User: An exposed phenylalanine sits on a helix of my target, the head-tail joining protein from Pseudoalteromonas. How does this 75-residue minibinder meet the surface around it?

Target: MNIDQLKANLIEAQQAYHDLLTGQAVVSFVRSGRETRFTQAKKADLKNYIDELETLINGTSQRRRGPARLSL

Starting binder: PSLAERVARELERRGESYERIRAAWLRVARGFSEGIAKSILAIRFVKAGVSQEDAERVADQEYEEYLRERERAHQ

Structure prediction before any mutation:
Amino acid sequence: MNIDQLKANLIEAQQAYHDLLTGQAVVSFVRSGRETRFTQAKKADLKNYIDELETLINGTSQRRRGPARLSL
Amino acid sequence: PSLAERVARELERRGESYERIRAAWLRVARGFSEGIAKSILAIRFVKAGVSQEDAERVADQEYEEYLRERERAHQ
Repeated sequence: MNIDQLKANLIEAQQAYHDLLTGQAVVSFVRSGRETRFTQAKKADLKNYIDELETLINGTSQRRRGPARLSL
Repeated sequence: PSLAERVARELERRGESYERIRAAWLRVARGFSEGIAKSILAIRFVKAGVSQEDAERVADQEYEEYLRERERAHQ
């Protein structure tokens, strides 16, 4: 996947995560005030995915362990 | 009417577009695992005012359709 596609994916994941954090997607449907299984699972998965995308976009740092990774 | 048609009507009442949401999602769906892909689409529909139940169901249907389209493009 090229860098432009990775950045597009990051933007979409960040927007979805923001909507969950601000309650825009949750408050409309969770009238009882309790966070649903939907919201809890989505927050965790999206956060992990966003961290992964940011790592990929930053080029996984060309400084990580040097050439030894290439031999593996 | 189909689930997608009902959701599209709900979105139109709110000034949203089913096709716009779907098209934006399709541009990034390839880079997501199944769970993430469905989650992002469902969240967008919920934010736009679709019930959680309908949003999850239509996101499941769209992901299955996405897989079928991907398979055809591979041919």

Expert: Every structure here is computed, and every verdict on binding is a prediction from a modelled interface, not a measurement. The ring is target Phe38, touched by Ala42 and Ile43 of binder helix 3 and Gln52 and Glu56 of helix 4. The loop before helix 3 meets target Tyr49, while binder Arg44 and Lys47 pair with target Glu12 and Asp19.

User: What does I43V+E56I do?

Expert: The modelled interaction gets weaker. Binder Ile43 nestles among target Ala16, Leu20, Phe38 and Lys42, and valine, a carbon shorter, may fill that space less well. Isoleucine at 56 also removes a charge beside target Phe38. The variant has no reliable placement, so its contacts are unknown.

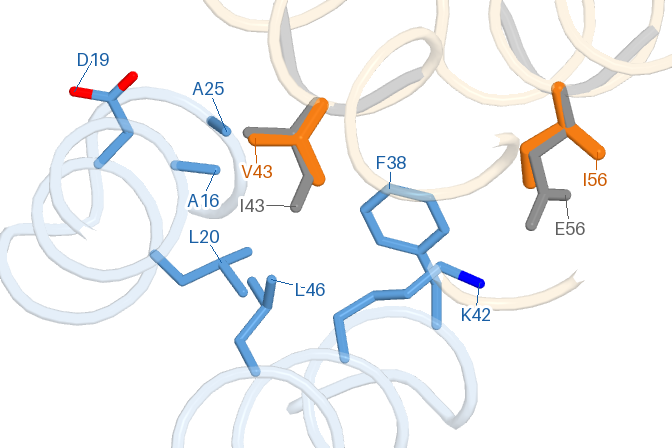
I43V+E56I laid onto the earlier pose, with old side chains gray, new ones orange and target residues, including Ala16, Leu20 and Phe38, blue. These views use one predicted model apiece and draw its polar contacts as dashes; a bond that most other predictions lack is treated as absent in the text.

User: And Q52F+E56Y?

Expert: This also weakens the modelled interaction, leaving the start as the running best. Both original helix 4 residues touch target Phe38. Aromatic replacements could in principle stack with it, but no dependable pose emerges, perhaps because two rings crowd the spot.

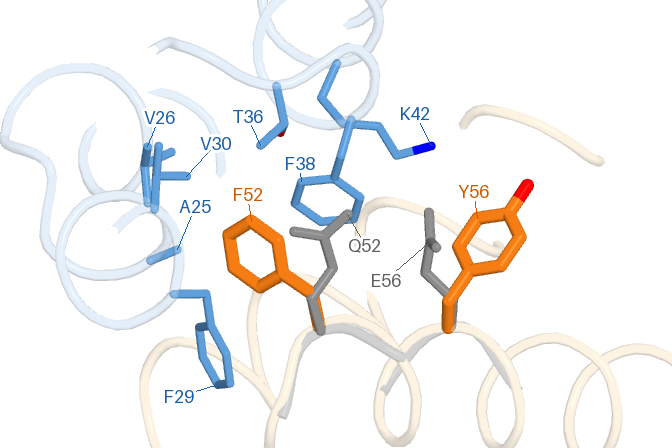
Q52F+E56Y laid onto the earlier pose, near target Thr36, Phe38 and Lys42.

User: How does A24R+E56D fare?

Expert: The modelled interaction gets much stronger, making this the running best. On binder helix 2, Ala24 has no consistent partner, whereas arginine reaches target Glu12 to form a salt bridge. Binder Asp56 keeps the contact with target Phe38 and adds a salt bridge to Lys42. Matching charges probably explains the gain, though neither mutation is tested alone.

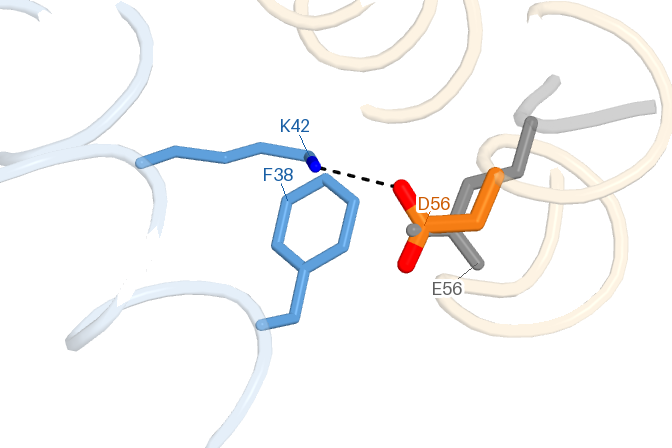
E56D beside target Phe38 and Lys42.

User: Building on that, what about S39R+I40L?

Expert: It makes the modelled interaction far weaker, with no trustworthy pose. On helix 3, Ser39 rests against target Lys42 and Ile40 against target Ala16. Arginine may be repelled by the lysine, and leucine's different branching may fit poorly.

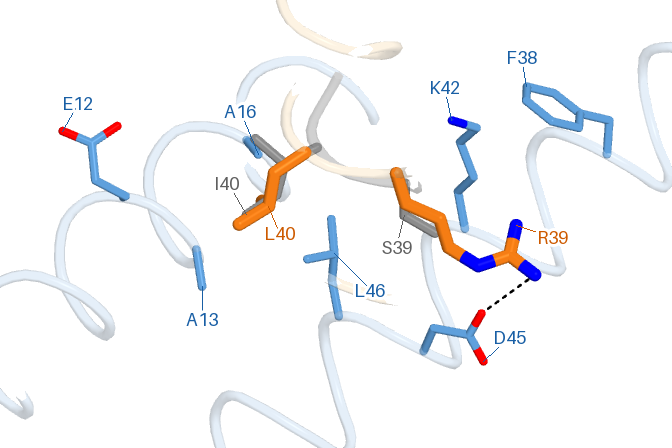
S39R+I40L with target Ala16, Lys42 and Leu46.

User: What happens with F32M+A42F?

Expert: The modelled interaction strengthens, and both mutations carry forward. In the binder loop, Phe32 touches target Asn9 and Tyr49; flexible methionine keeps only Tyr49. On helix 3, Phe42 meets target Phe38 as alanine did, offering a larger surface. Elsewhere, the backbone of binder Arg27 gains a hydrogen bond to target Gln5, while binder Gln52 loses one to target Thr36. These mixed changes single out no cause.

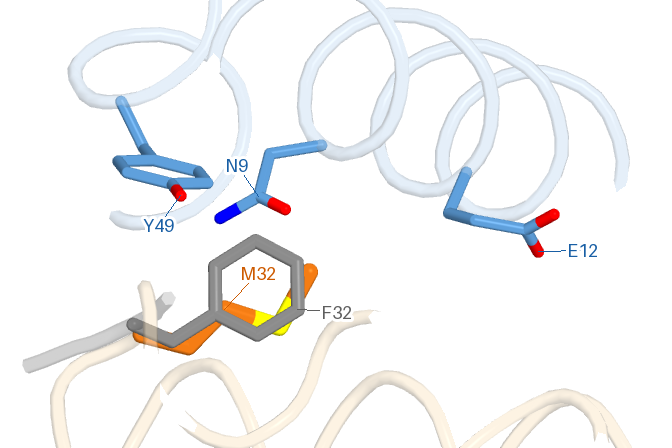
F32M near target Asn9, Glu12 and Tyr49.

User: And I36S+S39W?

Expert: The modelled interaction becomes much weaker. Ile36 on helix 3 lies against target Asp45, Leu46 and Tyr49; serine instead hydrogen-bonds to Asp45 and the backbone of target Lys42. Binder Ser39 touches target Phe38 in the running best, while tryptophan also reaches Leu20, Val27 and Ala41, and the binder shifts. The new contacts apparently cannot replace the lost nonpolar packing.

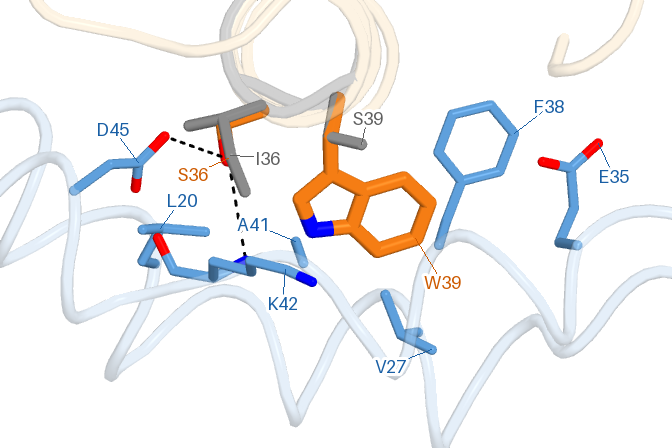
I36S+S39W near target Leu20, Phe38 and Asp45, with the old binder laid onto the new pose.

User: What comes of I40S+Q52D?

Expert: A far weaker modelled interaction, without a settled pose. Binder Ile40 now sits against target Ala13 and Leu46, while Gln52 only grazes target Val26 and Val27. Putting a small polar serine in that nonpolar patch is a plausible cost, though the added acid may contribute.

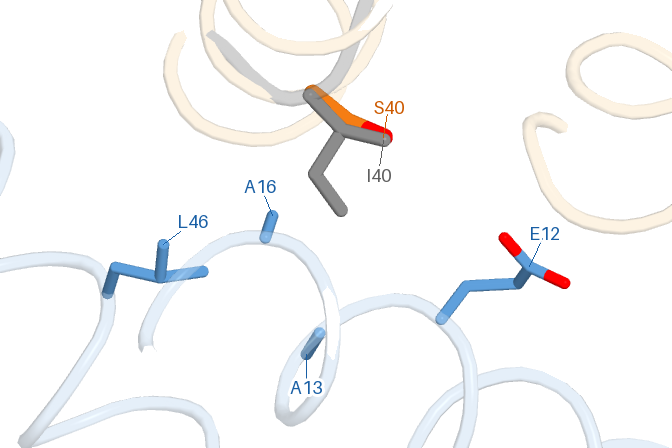
I40S laid onto the earlier pose, by target Ala13, Ala16 and Leu46.

User: How about G31F+D56N?

Expert: The modelled interaction weakens sharply. Gly31 in the binder loop makes backbone hydrogen bonds to target Asn9 and Tyr49, whereas Asp56 has no lasting contact in this running best. That suggests the phenyl ring suits the loop poorly, but the variant cannot be placed well enough to tell.

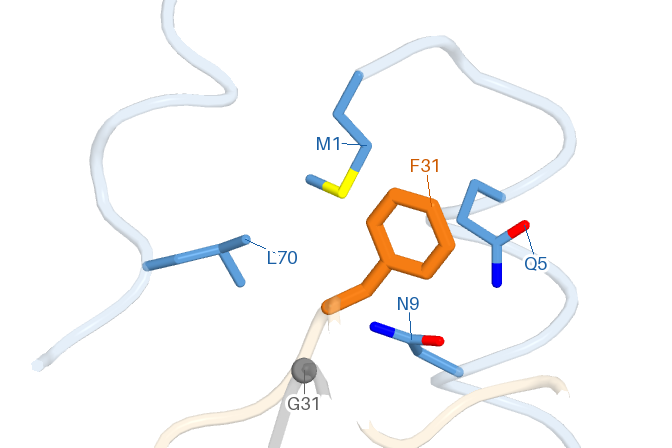
G31F with target Met1, Gln5 and Asn9.

User: What does the trial of G31N+Q52K show?

Expert: Again the modelled interaction is much weaker. Binder Asn31 touches target Met1 but loses glycine's backbone hydrogen bonds. Lys52 trades a glancing contact for a salt bridge with target Glu35, which seemingly does not compensate.

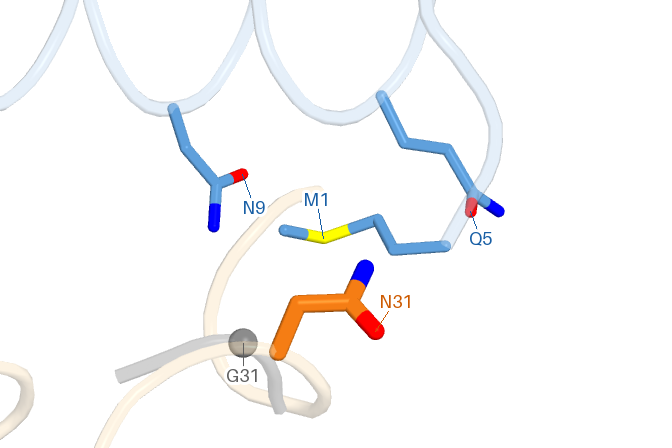
G31N beside target Met1, Gln5 and Asn9.

User: And G31T+M32I?

Expert: That pair greatly weakens the modelled interaction. It replaces both binder loop residues that meet target Tyr49, and no credible pose results. Threonine and isoleucine branch close to the backbone, which may hinder the loop from taking the shape those contacts need.

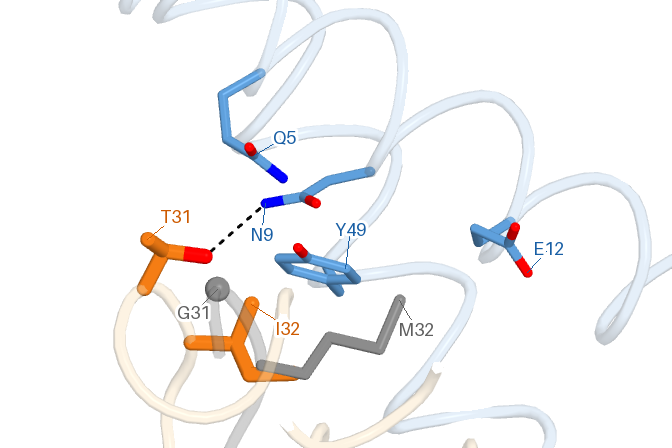
G31T+M32I near target Gln5, Asn9 and Tyr49.

User: Where does I43M+Q52I land?

Expert: The modelled interaction gets far weaker. Binder Met43 touches target Ala16, Leu20 and Ala25 just as isoleucine does, and Ile52 finds target Phe29, so the local contacts explain little. Indirect losses may matter: binder Gly31 gives up its bond to target Asn9, and Ile40 slides from target Ala13 to Ala16.

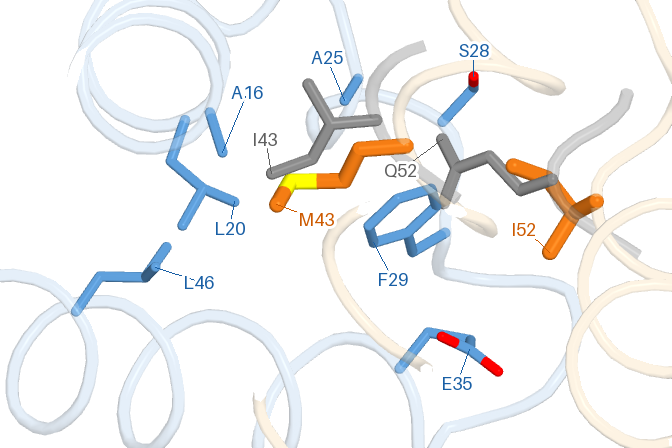
I43M+Q52I with target Ala16, Leu20, Ala25 and Phe29.

User: What about M32V+I43S?

Expert: The result is a much weaker modelled interaction. Binder Val32 still meets target Tyr49. Ser43 touches target Ala16 and hydrogen-bonds to its backbone, but lacks isoleucine's reach to Leu20 and Ala25. The binder moves and helix 2 loses contacts, possibly because serine leaves that nonpolar patch underfilled.

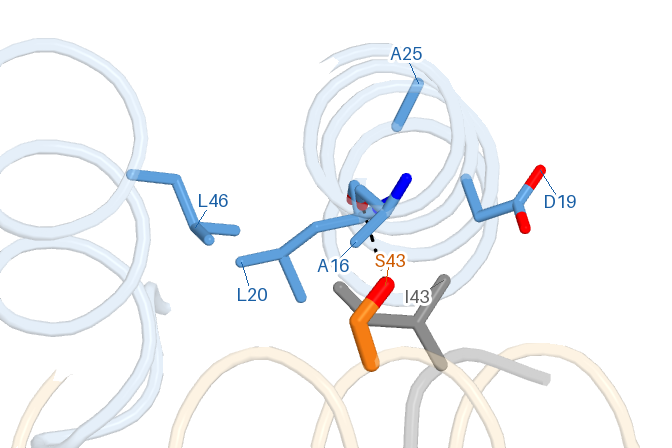
I43S among target Ala16, Leu20 and Ala25.

User: And G31H+F42A?

Expert: The modelled interaction gets stronger, and this becomes the running best. Binder His31 keeps the backbone bond to target Asn9, drops the one to Tyr49, and lies against Met1 and Gln5. Position 42 returns to alanine, still touching target Phe38. Along helix 3, Ile40, Ile43 and Val46 gain contacts with target Ala16, Lys42 and Phe38 respectively. The smaller residue may let the helix settle, but the credit belongs to the pair.

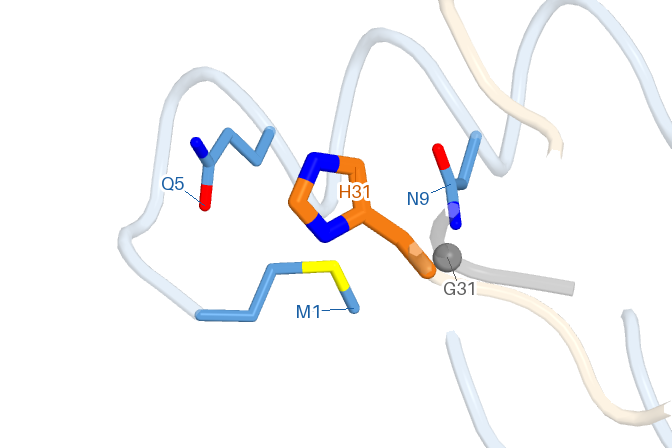
G31H with target Met1, Gln5 and Asn9.

User: From there, what does A42E+K47N do?

Expert: It leaves the modelled interaction far weaker. Binder Glu42 exchanges contact with target Phe38 for a salt bridge to target Lys42, and binder Asp56 loses both of those partners, so the acids may compete. On helix 3, Asn47 still touches target Asp19 and bonds to the backbone of Gln24, but lacks lysine's complementary charge.

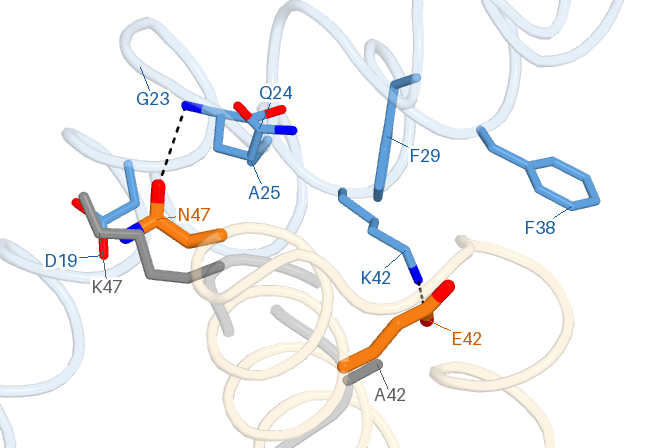
A42E+K47N near target Asp19, Gln24, Phe38 and Lys42.

User: How does H31E+V46F compare?

Expert: The modelled interaction is weaker. Binder Glu31 retains target Met1 but loses Gln5 and the bond to Asn9. Phe46 extends beyond target Phe38 to Gly23 and Val27, yet that broader contact does not appear to offset the loop's losses.

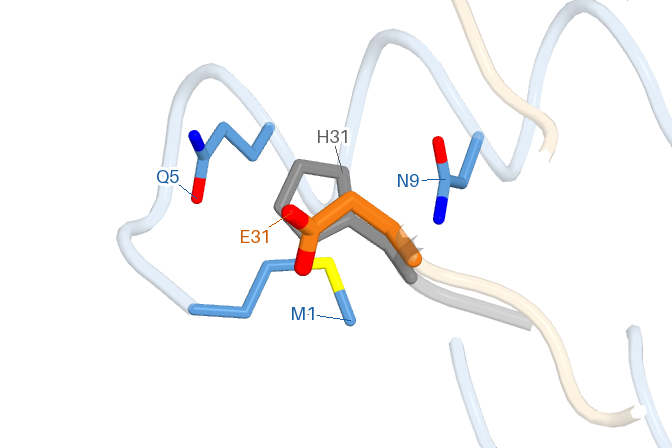
H31E beside target Met1, Gln5 and Asn9.

User: And I43F+D56L?

Expert: The modelled interaction weakens greatly, and the binder's position becomes uncertain. Ile43 is enclosed by target Ala16, Asp19, Leu20, Phe38 and Lys42, where a rigid ring may not fit. Leucine also cannot reproduce binder Asp56's salt bridge to target Lys42.

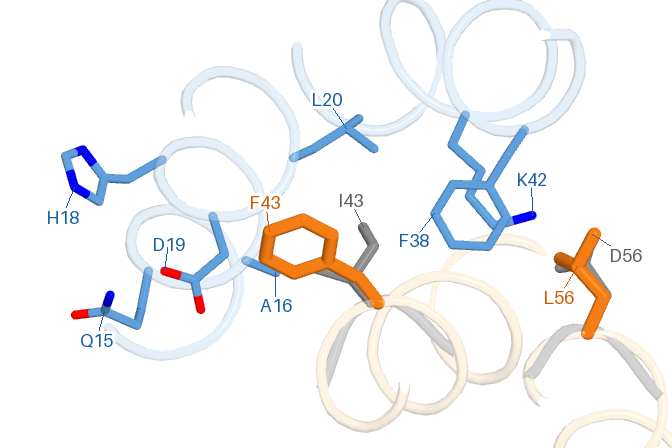
I43F+D56L laid onto the earlier pose, near target Ala16, Leu20, Phe38 and Lys42.

User: What follows from H31Y+I40V?

Expert: A much weaker modelled interaction, with no firm pose to inspect. Tyrosine may be too large for histidine's place by target Met1 and Gln5, while valine trims a side chain that spans target Ala13, Ala16 and Leu46. Either could be responsible.

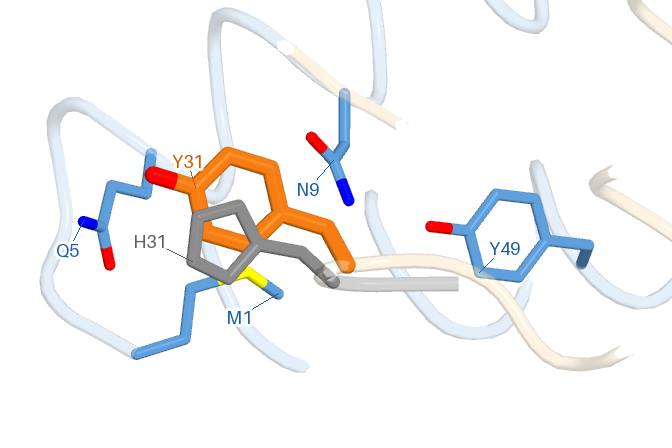
H31Y laid onto the earlier pose, by target Met1, Gln5, Asn9 and Tyr49.

User: What about M32F+Q52D?

Expert: Here the modelled interaction gets far weaker. The restored binder Phe32 adds target Asn9 and Glu12 to its Tyr49 contact, while Asp52 keeps target Phe38 but loses Thr36. Binder His31 also leaves target Met1, and Ile40 leaves target Ala13 and Leu46, suggesting a cost to the fit elsewhere.

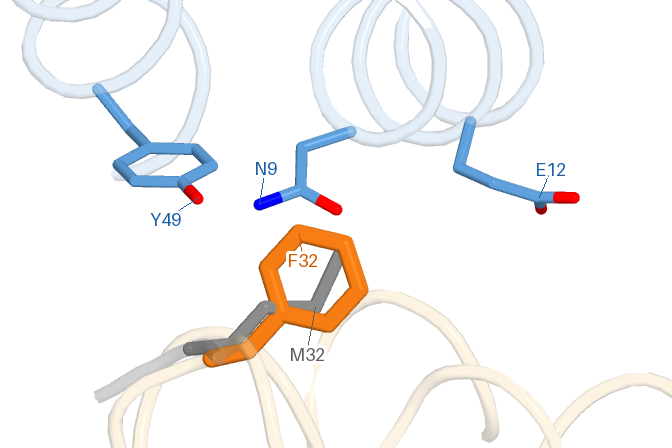
M32F with target Asn9, Glu12 and Tyr49.

User: And S39D+Q52Y?

Expert: The modelled interaction is much weaker. Binder Asp39 leaves target Lys42 for Val27 and a salt bridge with Arg31, while Tyr52 moves from target Thr36 and Phe38 to Val26. The whole binder repositions, separating its Met32 from target Tyr49 and its Ile36 from target Asp45. The new arrangement presumably fits less well.

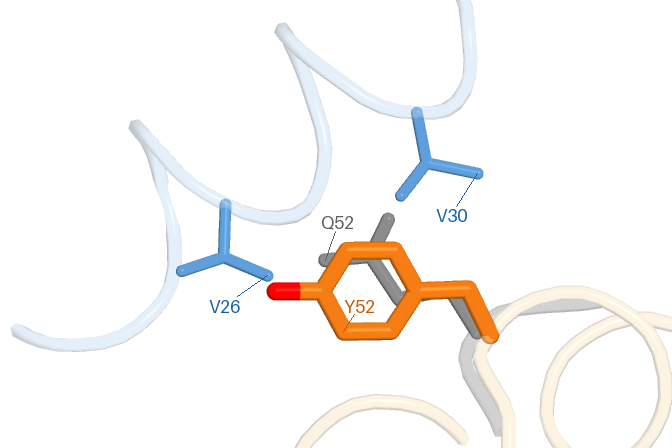
Q52Y near target Val26 and Val30, with the old binder laid onto the new pose.

User: Which design ranks highest overall?

Expert: The one carrying A24R+G31H+F32M+E56D. Its modelled interaction is far stronger than the start's, and its interface is predicted with confidence.

Sequence: PSLAERVARELERRGESYERIRARWLRVARHMSEGIAKSILAIRFVKAGVSQEDADRVADQEYEEYLRERERAHQ

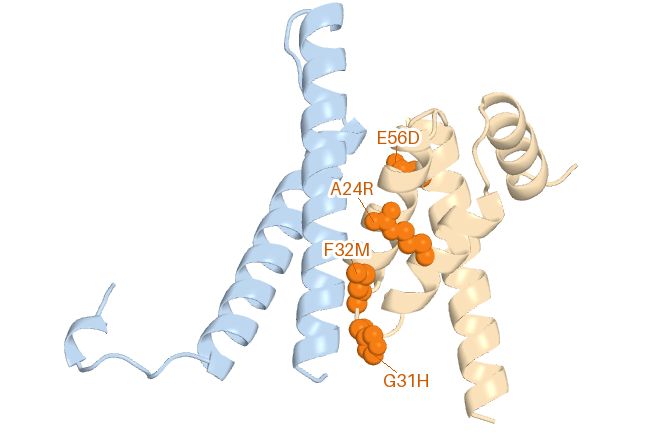
The whole final complex, with the target pale blue, the binder pale orange and side chains that differ from the start as orange spheres.

User: So what does this target want from a binder?

Expert: The predictions favor a nonpolar ridge on binder helix 3, with Ile36, Ile40 and Ile43 covering target Ala13, Ala16, Leu20, Leu46 and Tyr49. Beside it, small Ser39 meets target Lys42, while Ala42, Val46 and Gln52 surround target Phe38. They also favor complementary charges around that ridge: binder Arg24 and Arg44 at target Glu12, Arg44 and Lys47 by target Asp19, and Asp56 at target Lys42. In the binder loop, the preferred pair is His31, with its backbone bond to target Asn9, and flexible Met32 against target Tyr49.

The predictions argue against resizing or reshaping the isoleucines, putting bulk or charge at 39, adding an acid at 42, or replacing Gln52. Because the mutations come in pairs, these single-position preferences remain inferences. A new salt bridge or a larger ring is a poor trade in these models when it displaces the binder's central packing.